Biochemist: What is the starting design, and how does it sit?

Structural biologist: It is a nanobody against a DUF1572 domain-containing protein from Bacteroidota. Every structure and outcome here is computed, not measured.

Target: MKLNKEIQRDISSRLNESLERIETCLDLINETELWWAPNAQCNSIGNQILHLEGNVRQYLISGLGGKQDVRKRNFEFSTNSGFSKEELLEKLKGTLRDSLDIISKLKEEQLLDVKKIQVYELNGLSILIHVTEHFSYHTGQIALLTKLIKIQDLGFYAGLDLA

Starting nanobody: QVQLVESGGALVQPGGSLRLSCAASGFTDDDYLMRWYRQAPGKEREWVAGMWSTTGSPSYEDSVKGRFTISRDDARNTVYLQMNSLKPEDTAVYYCNVLGEKQYWGQGTQVTVSS

Predicted starting complex, target first:
Amino acid sequence: MKLNKEIQRDISSRLNESLERIETCLDLINETELWWAPNAQCNSIGNQILHLEGNVRQYLISGLGGKQDVRKRNFEFSTNSGFSKEELLEKLKGTLRDSLDIISKLKEEQLLDVKKIQVYELNGLSILIHVTEHFSYHTGQIALLTKLIKIQDLGFYAGLDLA
Amino acid sequence: QVQLVESGGALVQPGGSLRLSCAASGFTDDDYLMRWYRQAPGKEREWVAGMWSTTGSPSYEDSVKGRFTISRDDARNTVYLQMNSLKPEDTAVYYCNVLGEKQYWGQGTQVTVSS
């Protein structure tokens, strides 16, 4: 079993798990709650989905995939209307699908090749770890905001024996 | 200055087909949402279909799924709505909409499905 194939499989599994959790959260909230935030220093669920999509597209589609970087990061945080939860989810799912295809085709040497992204110089492995970590971080925030809105268990581990 | 110009609206018989076009000029965003809306007389404007410029993934309102197809020609900066198996309830003014940093609307094109 090759190391790069294990890395690809684990990264893809973790990104898909986080996407599934985001979908669960979106199913529980309405279109007004999508843009709600507890205070001015917090980002809404809608802003966080836009931010996740932008990060994945910039790091994976552009950084690893070589496509032109068209990300406008400031817009991810200033937007507070205009997109539905279905539209935002479809954007994130589409970008993740394209990104997972890129990941599945990575060669071992690409894990060590350095790319410039934003102000950083990162090799392919560091890009994968960053995106996975960043995705999980914001998935956790989305889950927290959903609990603040709905005051209920999200069921992520239902039926599993974690003891 | 951004302009969206729809064309292709016509009178057609039930079961017929039309292709609507939306030509964009002056628009410079690379990450945006393209949408078609429609408004029947006396009704609120309703969403019909959408497509993100980045992924090309389409989505559709339930009543048009399988009959309508949204697509894009990047070379011509044009968005299309292919409408097949048209029904009288599809009669409406169809509007092109683009949402990026700002939202833009076209003028609308009339589609009438009638014997």

Numbering runs sequentially along each chain, without an antibody scheme. The binder's CDR1 and CDR2 lie mainly against target helices, around Arg57 and from Glu87 to Arg97. Its CDR3 reaches target Lys72, Phe75, Gly82 and Phe83.

Biochemist: Binder Asp31 forms salt bridges with target Arg57 and Lys91, close to the like-charged Glu53. Say we make Asp31→Tyr. Gain, loss, or no real change in predicted binding?

Structural biologist: A large loss, with no reliable placement on the target. Tyrosine removes the repulsion, but the salt bridges probably matter more. The start remains the working design.

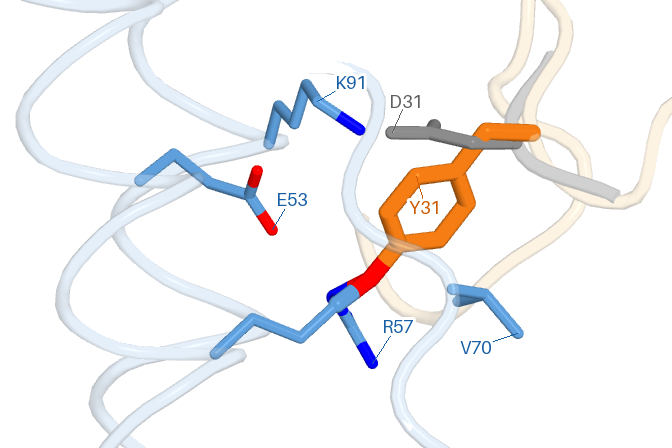
Asp31→Tyr near target Glu53, Arg57 and Lys91, with the old side chain gray, the new one orange and target residues blue. Only one of the repeated predictions is pictured each time, with dashes for its possible hydrogen bonds; the discussion ignores those that don't recur across predictions.

Biochemist: Binder Arg35 pairs with target Glu87 and hydrogen-bonds to Gly82's backbone, while binder Glu101 pairs with target Lys72 and rests on Phe75. In which direction does Arg35→Asn + Glu101→Ser push predicted binding?

Structural biologist: Sharply downward, and the pose is uncertain. Two charge pairs are removed together, so neither edit can be singled out.

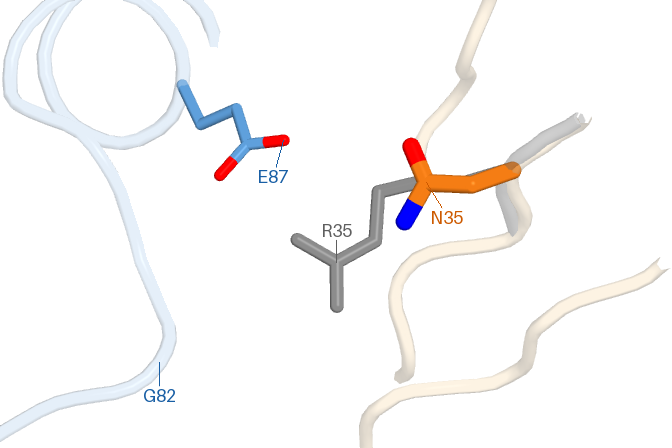
Arg35→Asn, overlaid on the earlier pose, with target Gly82 and Glu87.

Biochemist: Binder Leu99 in CDR3 lies against target Gly82 and Phe83. Is Leu99→Phe predicted to be better, worse, or the same?

Structural biologist: Better, and it joins the working design. Phenylalanine keeps both partners, though binder Glu101 leaves target Phe75. The broader ring may cover this patch more fully.

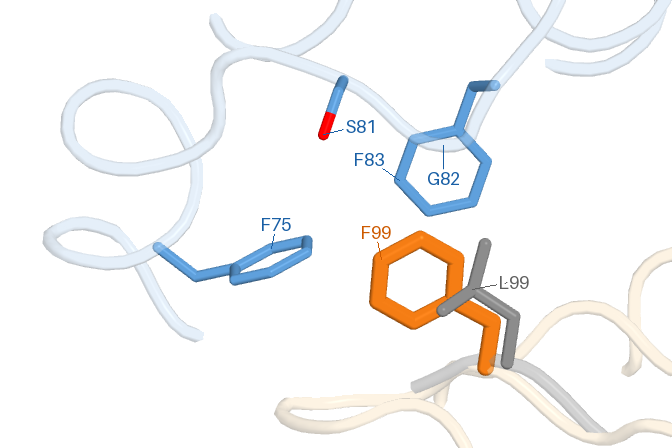
Leu99→Phe among target Phe75, Ser81, Gly82 and Phe83.

Biochemist: Binder Arg35 still holds target Gly82 and Glu87. If I introduce Arg35→Ser, does predicted binding go down?

Structural biologist: Yes, it drops. Serine only grazes Glu87. Binder Trp47 picks up target Ser84, Glu86 and Glu87, but contacts loosen elsewhere. Arginine's reach and charge seem hard to replace, so it stays.

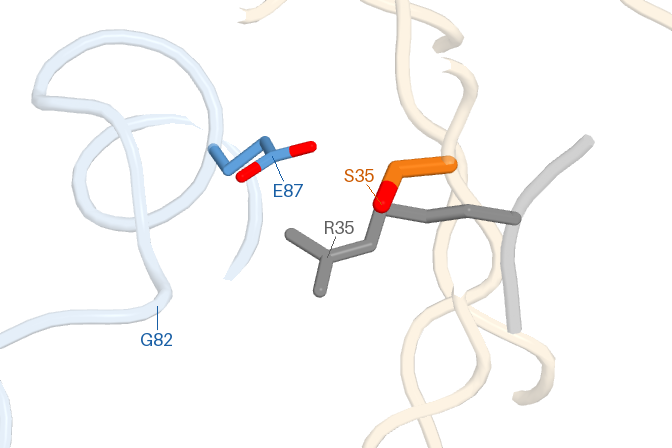
Arg35→Ser with target Gly82 and Glu87.

Biochemist: Binder Leu33 sits on target Phe83 and Glu87, and binder Gly100 brushes target Phe75. True or false: Leu33→Asn + Gly100→Asp changes predicted binding very little.

Structural biologist: False; it deteriorates badly. Asn33 hardly reaches Leu33's partners. Asp100 pairs with target Lys72, but binder Glu101 loses that pairing. Either lost packing or a rearranged CDR3 could be responsible.

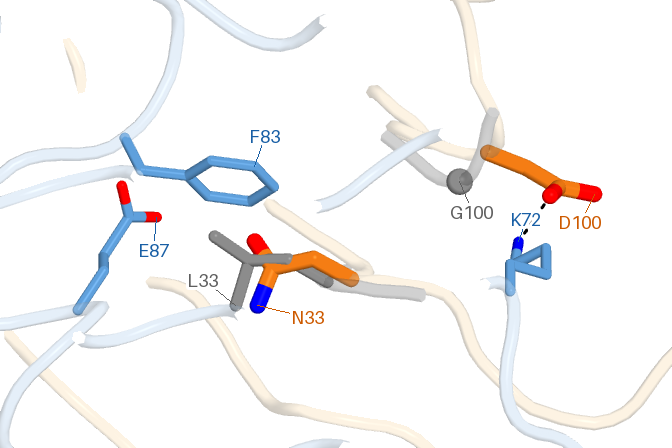
Leu33→Asn + Gly100→Asp with target Lys72, Phe83 and Glu87.

Biochemist: Binder Thr54 in CDR2 leans on target Arg57, and binder Gly100 skims target Phe75. With Thr54→Leu + Gly100→Met, do we expect gain, loss, or no real change?

Structural biologist: A large loss. Leu54 adds contact with target Val70, while Met100 gains nothing. The binder's Asp31 and Glu101 lose their bridges to target Arg57 and Lys72, perhaps because the added bulk shifts the loops.

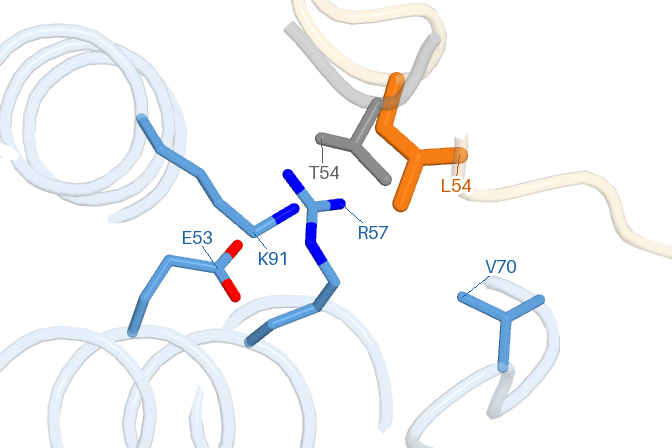
Thr54→Leu near target Glu53, Arg57, Val70 and Lys91.

Biochemist: Binder Asp31 bridges target Arg57 and Lys91, and binder Gly100 is just within reach of target Phe75. Which way does Asp31→Leu + Gly100→Asn move predicted binding?

Structural biologist: Far downward, without a dependable pose. Like tyrosine, leucine cannot pair with those positive charges, though Asn100 may also contribute.

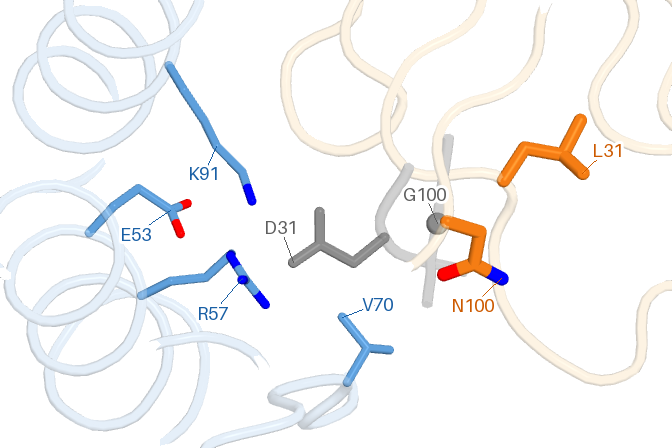
Asp31→Leu + Gly100→Asn, overlaid on the earlier pose, with target Glu53, Arg57 and Lys91.

Biochemist: Binder Trp52 covers target Phe83, Glu87 and Lys91 and hydrogen-bonds to Glu87's backbone; binder Thr54 touches target Arg57. Is Trp52→Phe + Thr54→Asp expected to be better, worse, or the same?

Structural biologist: Much worse, and no trustworthy complex emerges. Phenylalanine is smaller and lacks tryptophan's ring NH, which could matter, but Asp54's share is unknown.

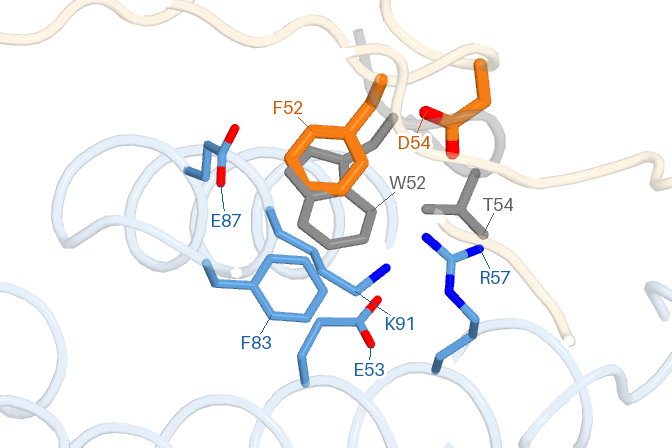
Trp52→Phe + Thr54→Asp with target Arg57, Phe83, Glu87 and Lys91.

Biochemist: Binder Gly100 makes only that glancing contact with target Phe75. If I introduce Gly100→Asp alone, does predicted binding go down?

Structural biologist: Yes, steeply, despite a new salt bridge to target Lys72. The binder's Asp30, Thr54 and Phe99 lose contact with target Val70, Arg57 and Gly82, respectively. Glycine may allow a loop shape that other residues disfavor.

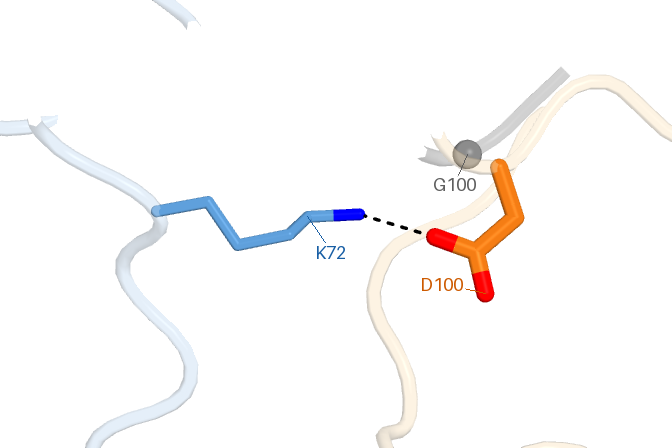
Gly100→Asp with target Lys72.

Biochemist: Binder Arg35 engages target Gly82 and Glu87, and binder Ser57 hydrogen-bonds to target Arg97. True or false: Arg35→Gln + Ser57→Ile barely changes predicted binding.

Structural biologist: False; it falls a long way, and the placement is unclear. Glutamine lacks arginine's charge and isoleucine lacks serine's hydroxyl, so both are suspects.

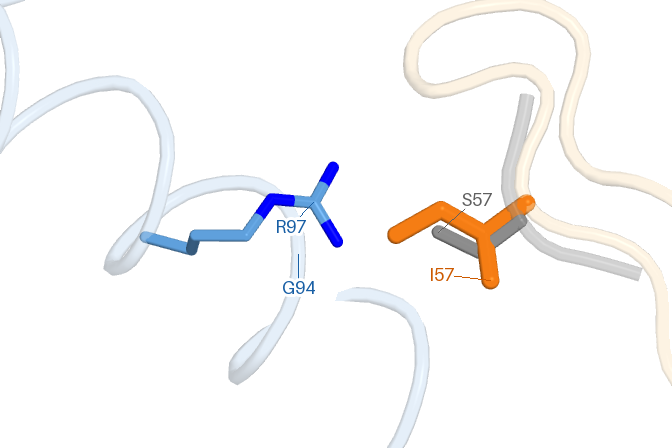
Ser57→Ile, overlaid on the earlier pose, with target Gly94 and Arg97.

Biochemist: Binder Leu33 and Trp52 share target Phe83 and Glu87, with Trp52 also on Lys91. Say we make Leu33→Tyr + Trp52→Leu. Predicted gain, loss, or no real change?

Structural biologist: A heavy loss, with no convincing pose. Enlarging one side chain while shrinking the other probably spoils their joint fit.

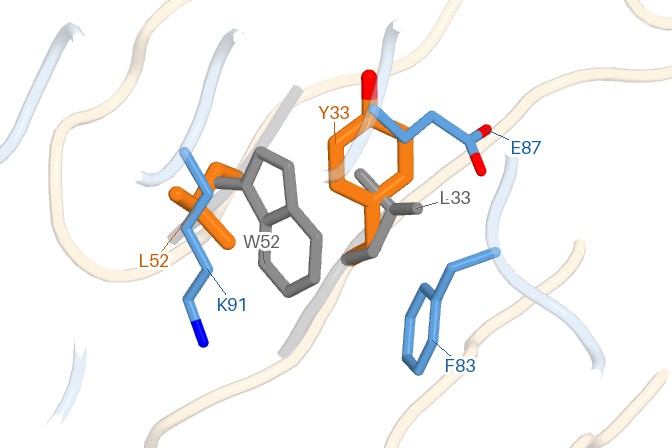
Leu33→Tyr + Trp52→Leu, overlaid on the earlier pose, with target Phe83, Glu87 and Lys91.

Biochemist: Neither binder Ser59 in CDR2 nor Lys102 in CDR3 touches the target consistently. In which direction does Ser59→Ile + Lys102→Glu push predicted binding?

Structural biologist: Upward, and both enter the working design. Ile59 lies against target Glu86, Glu87 and Glu90, plausibly on their nonpolar stems. Binder Thr55 gains backbone partners at target Gly94 and Thr95, while binder Ser57 releases target Arg97. Glu102 makes no lasting contact, but its charge could still contribute.

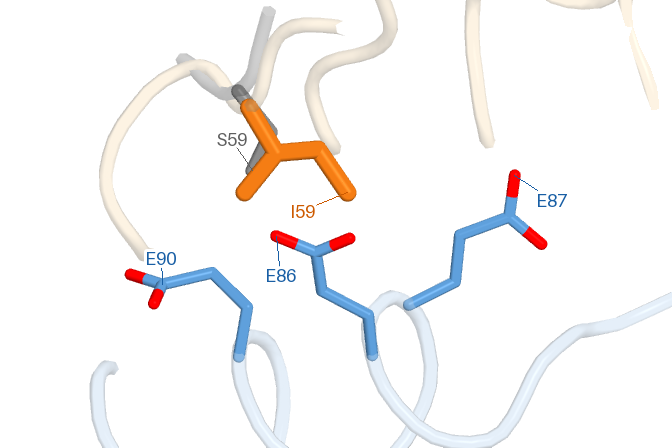
Ser59→Ile with target Glu86, Glu87 and Glu90.

Biochemist: Binder Thr54 now just grazes target Lys91, and binder Ile59 covers those three glutamates. Is Thr54→Tyr + Ile59→Tyr predicted to be better, worse, or the same?

Structural biologist: Far worse. Tyr59 keeps the glutamates, Tyr54 reaches target Arg57, Ile61, Lys67, Gln68 and Val70, and binder Thr55 changes partners. The contacts don't explain the drop; touching more is evidently no guarantee.

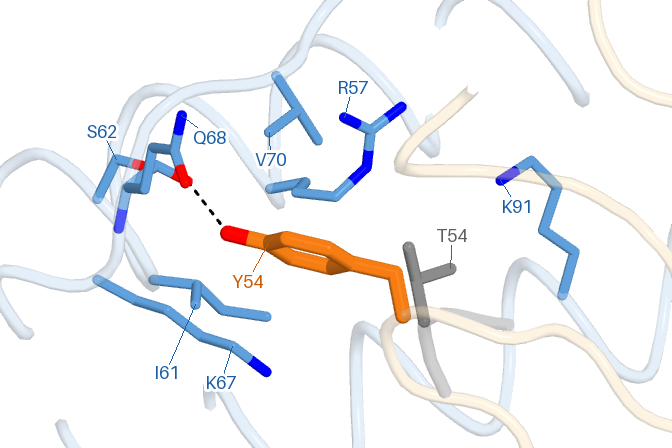
Thr54→Tyr among target Arg57, Ile61, Lys67, Gln68 and Val70.

Biochemist: Binder Trp52 spans target Phe83, Glu87 and Lys91, and binder Glu101 pairs with target Lys72. If I introduce Trp52→Lys + Glu101→Val, does predicted binding go down?

Structural biologist: Yes, greatly, and the pose is unresolved. Lysine gives up a broad ring and brings positive charge near target Lys91, while valine cannot form a salt bridge. Either might be costly.

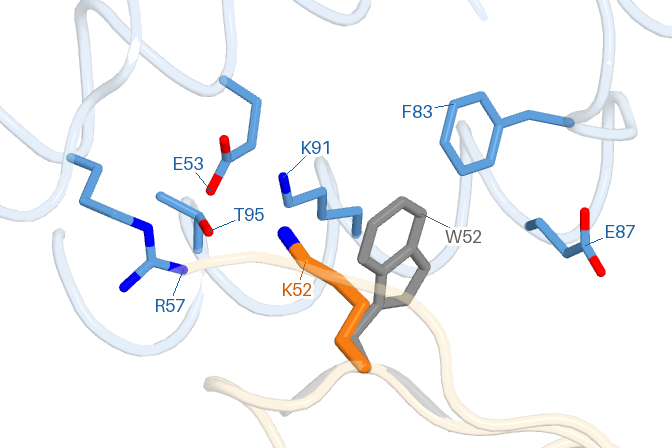
Trp52→Lys, overlaid on the earlier pose, with target Phe83, Glu87 and Lys91.

Biochemist: Binder Asp31 now bridges only target Lys91, still near Glu53, and binder Gly100 brushes target Phe75. True or false: Asp31→Asn + Gly100→Leu changes predicted binding very little.

Structural biologist: False; it deteriorates markedly. Asn31 retains a hydrogen bond to Lys91, and Leu100 scarcely meets Phe75. The lost charge, the lost glycine or both may be to blame.

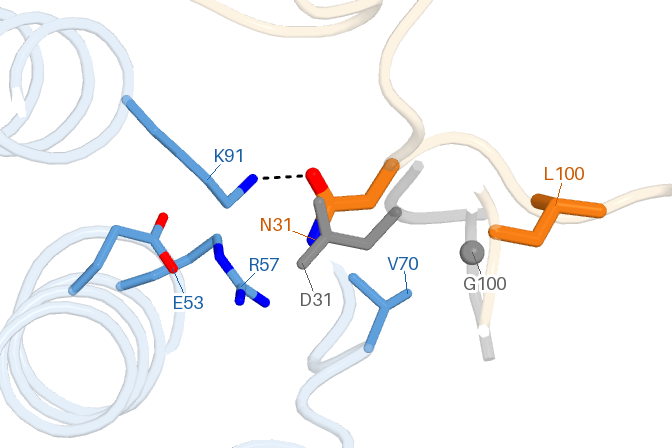
Asp31→Asn + Gly100→Leu with target Glu53, Arg57 and Lys91.

Biochemist: Binder Pro58 has no regular target partner, and binder Phe99 rests on target Gly82 and Phe83. With Pro58→Thr + Phe99→Arg, do we expect gain, loss, or no real change?

Structural biologist: A gain, and the working design takes both. Arg99 stays on Phe83 and hydrogen-bonds to target Ser81's backbone, so its long stem and polar tip may both suit this loop. Thr58 only skims target Glu90, but binder Ser57 now hydrogen-bonds there, perhaps because removing proline relaxes CDR2. Binder Thr55 loses its recent backbone bonds. The credit cannot be divided.

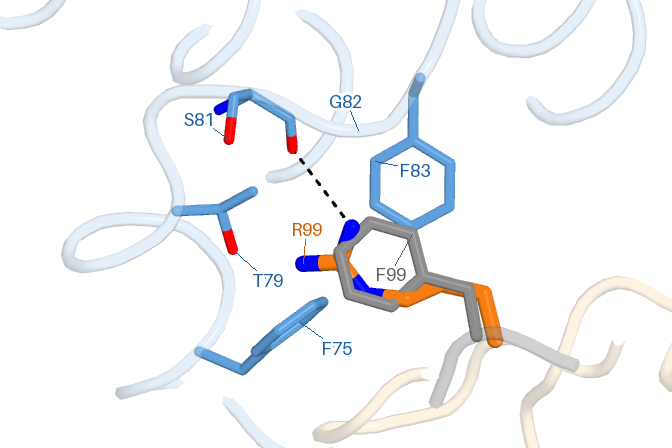
Phe99→Arg among target Phe75, Ser81, Gly82 and Phe83.

Biochemist: Binder Leu33 contacts target Phe83 and Glu87, and binder Ile59 contacts target Glu86, Glu87 and Glu90. Which way does Leu33→Glu + Ile59→Ser push predicted binding?

Structural biologist: Strongly downward. Glu33 leaves Phe83 and sets its negative charge beside Glu87, while Ser59 retains only Glu86. Repulsion and reduced packing probably both count, and the working design is unchanged.

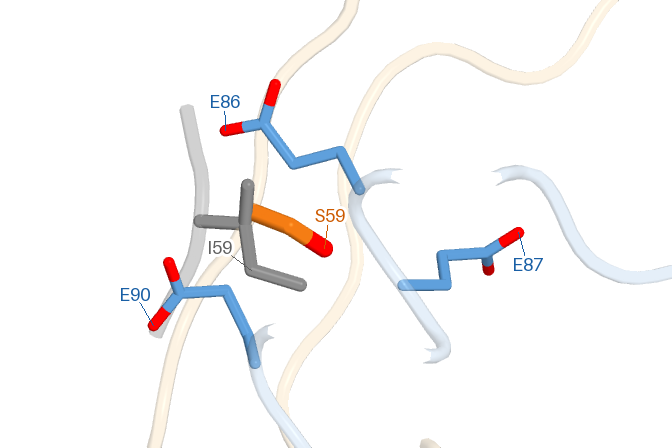
Ile59→Ser with target Glu86, Glu87 and Glu90.

Biochemist: Which design comes out best overall?

Structural biologist: The one carrying Pro58→Thr + Ser59→Ile + Leu99→Arg + Lys102→Glu. It is predicted to bind far better than the start, with a confidently modelled interface.

Final nanobody: QVQLVESGGALVQPGGSLRLSCAASGFTDDDYLMRWYRQAPGKEREWVAGMWSTTGSTIYEDSVKGRFTISRDDARNTVYLQMNSLKPEDTAVYYCNVRGEEQYWGQGTQVTVSS

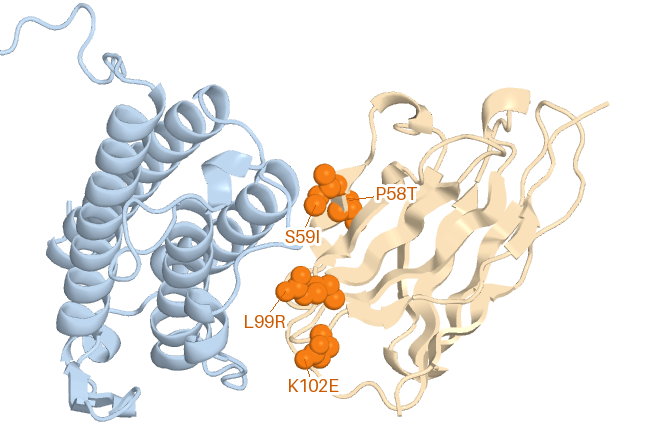
The final complex, with the target pale blue, the binder pale orange and side chains that differ from the start as orange spheres.

Biochemist: So what does this target want from a binder?

Structural biologist: The predictions favor a hydrophobic core, binder Leu33 and Trp52, over target Phe83 and Glu87, extended by binder Ile59 along target Glu86 and Glu90. Around it they favor matched charges: binder Arg35 for target Glu87, and binder Asp31 for target Lys91. Binder position 99 suits a large side chain on target Phe83, with arginine also reaching the target's backbone. Small polar residues, binder Thr54 and Ser57, serve target Arg57 and Glu90.

They disfavor neutralizing binder Asp31 or Arg35, replacing Trp52, putting an acid at 33, adding bulk at 54, or giving Gly100 a side chain, even one that forms a salt bridge. Only the lessons at 31, 35, 99 and 100 have support from single edits; the rest are inferred from pairs.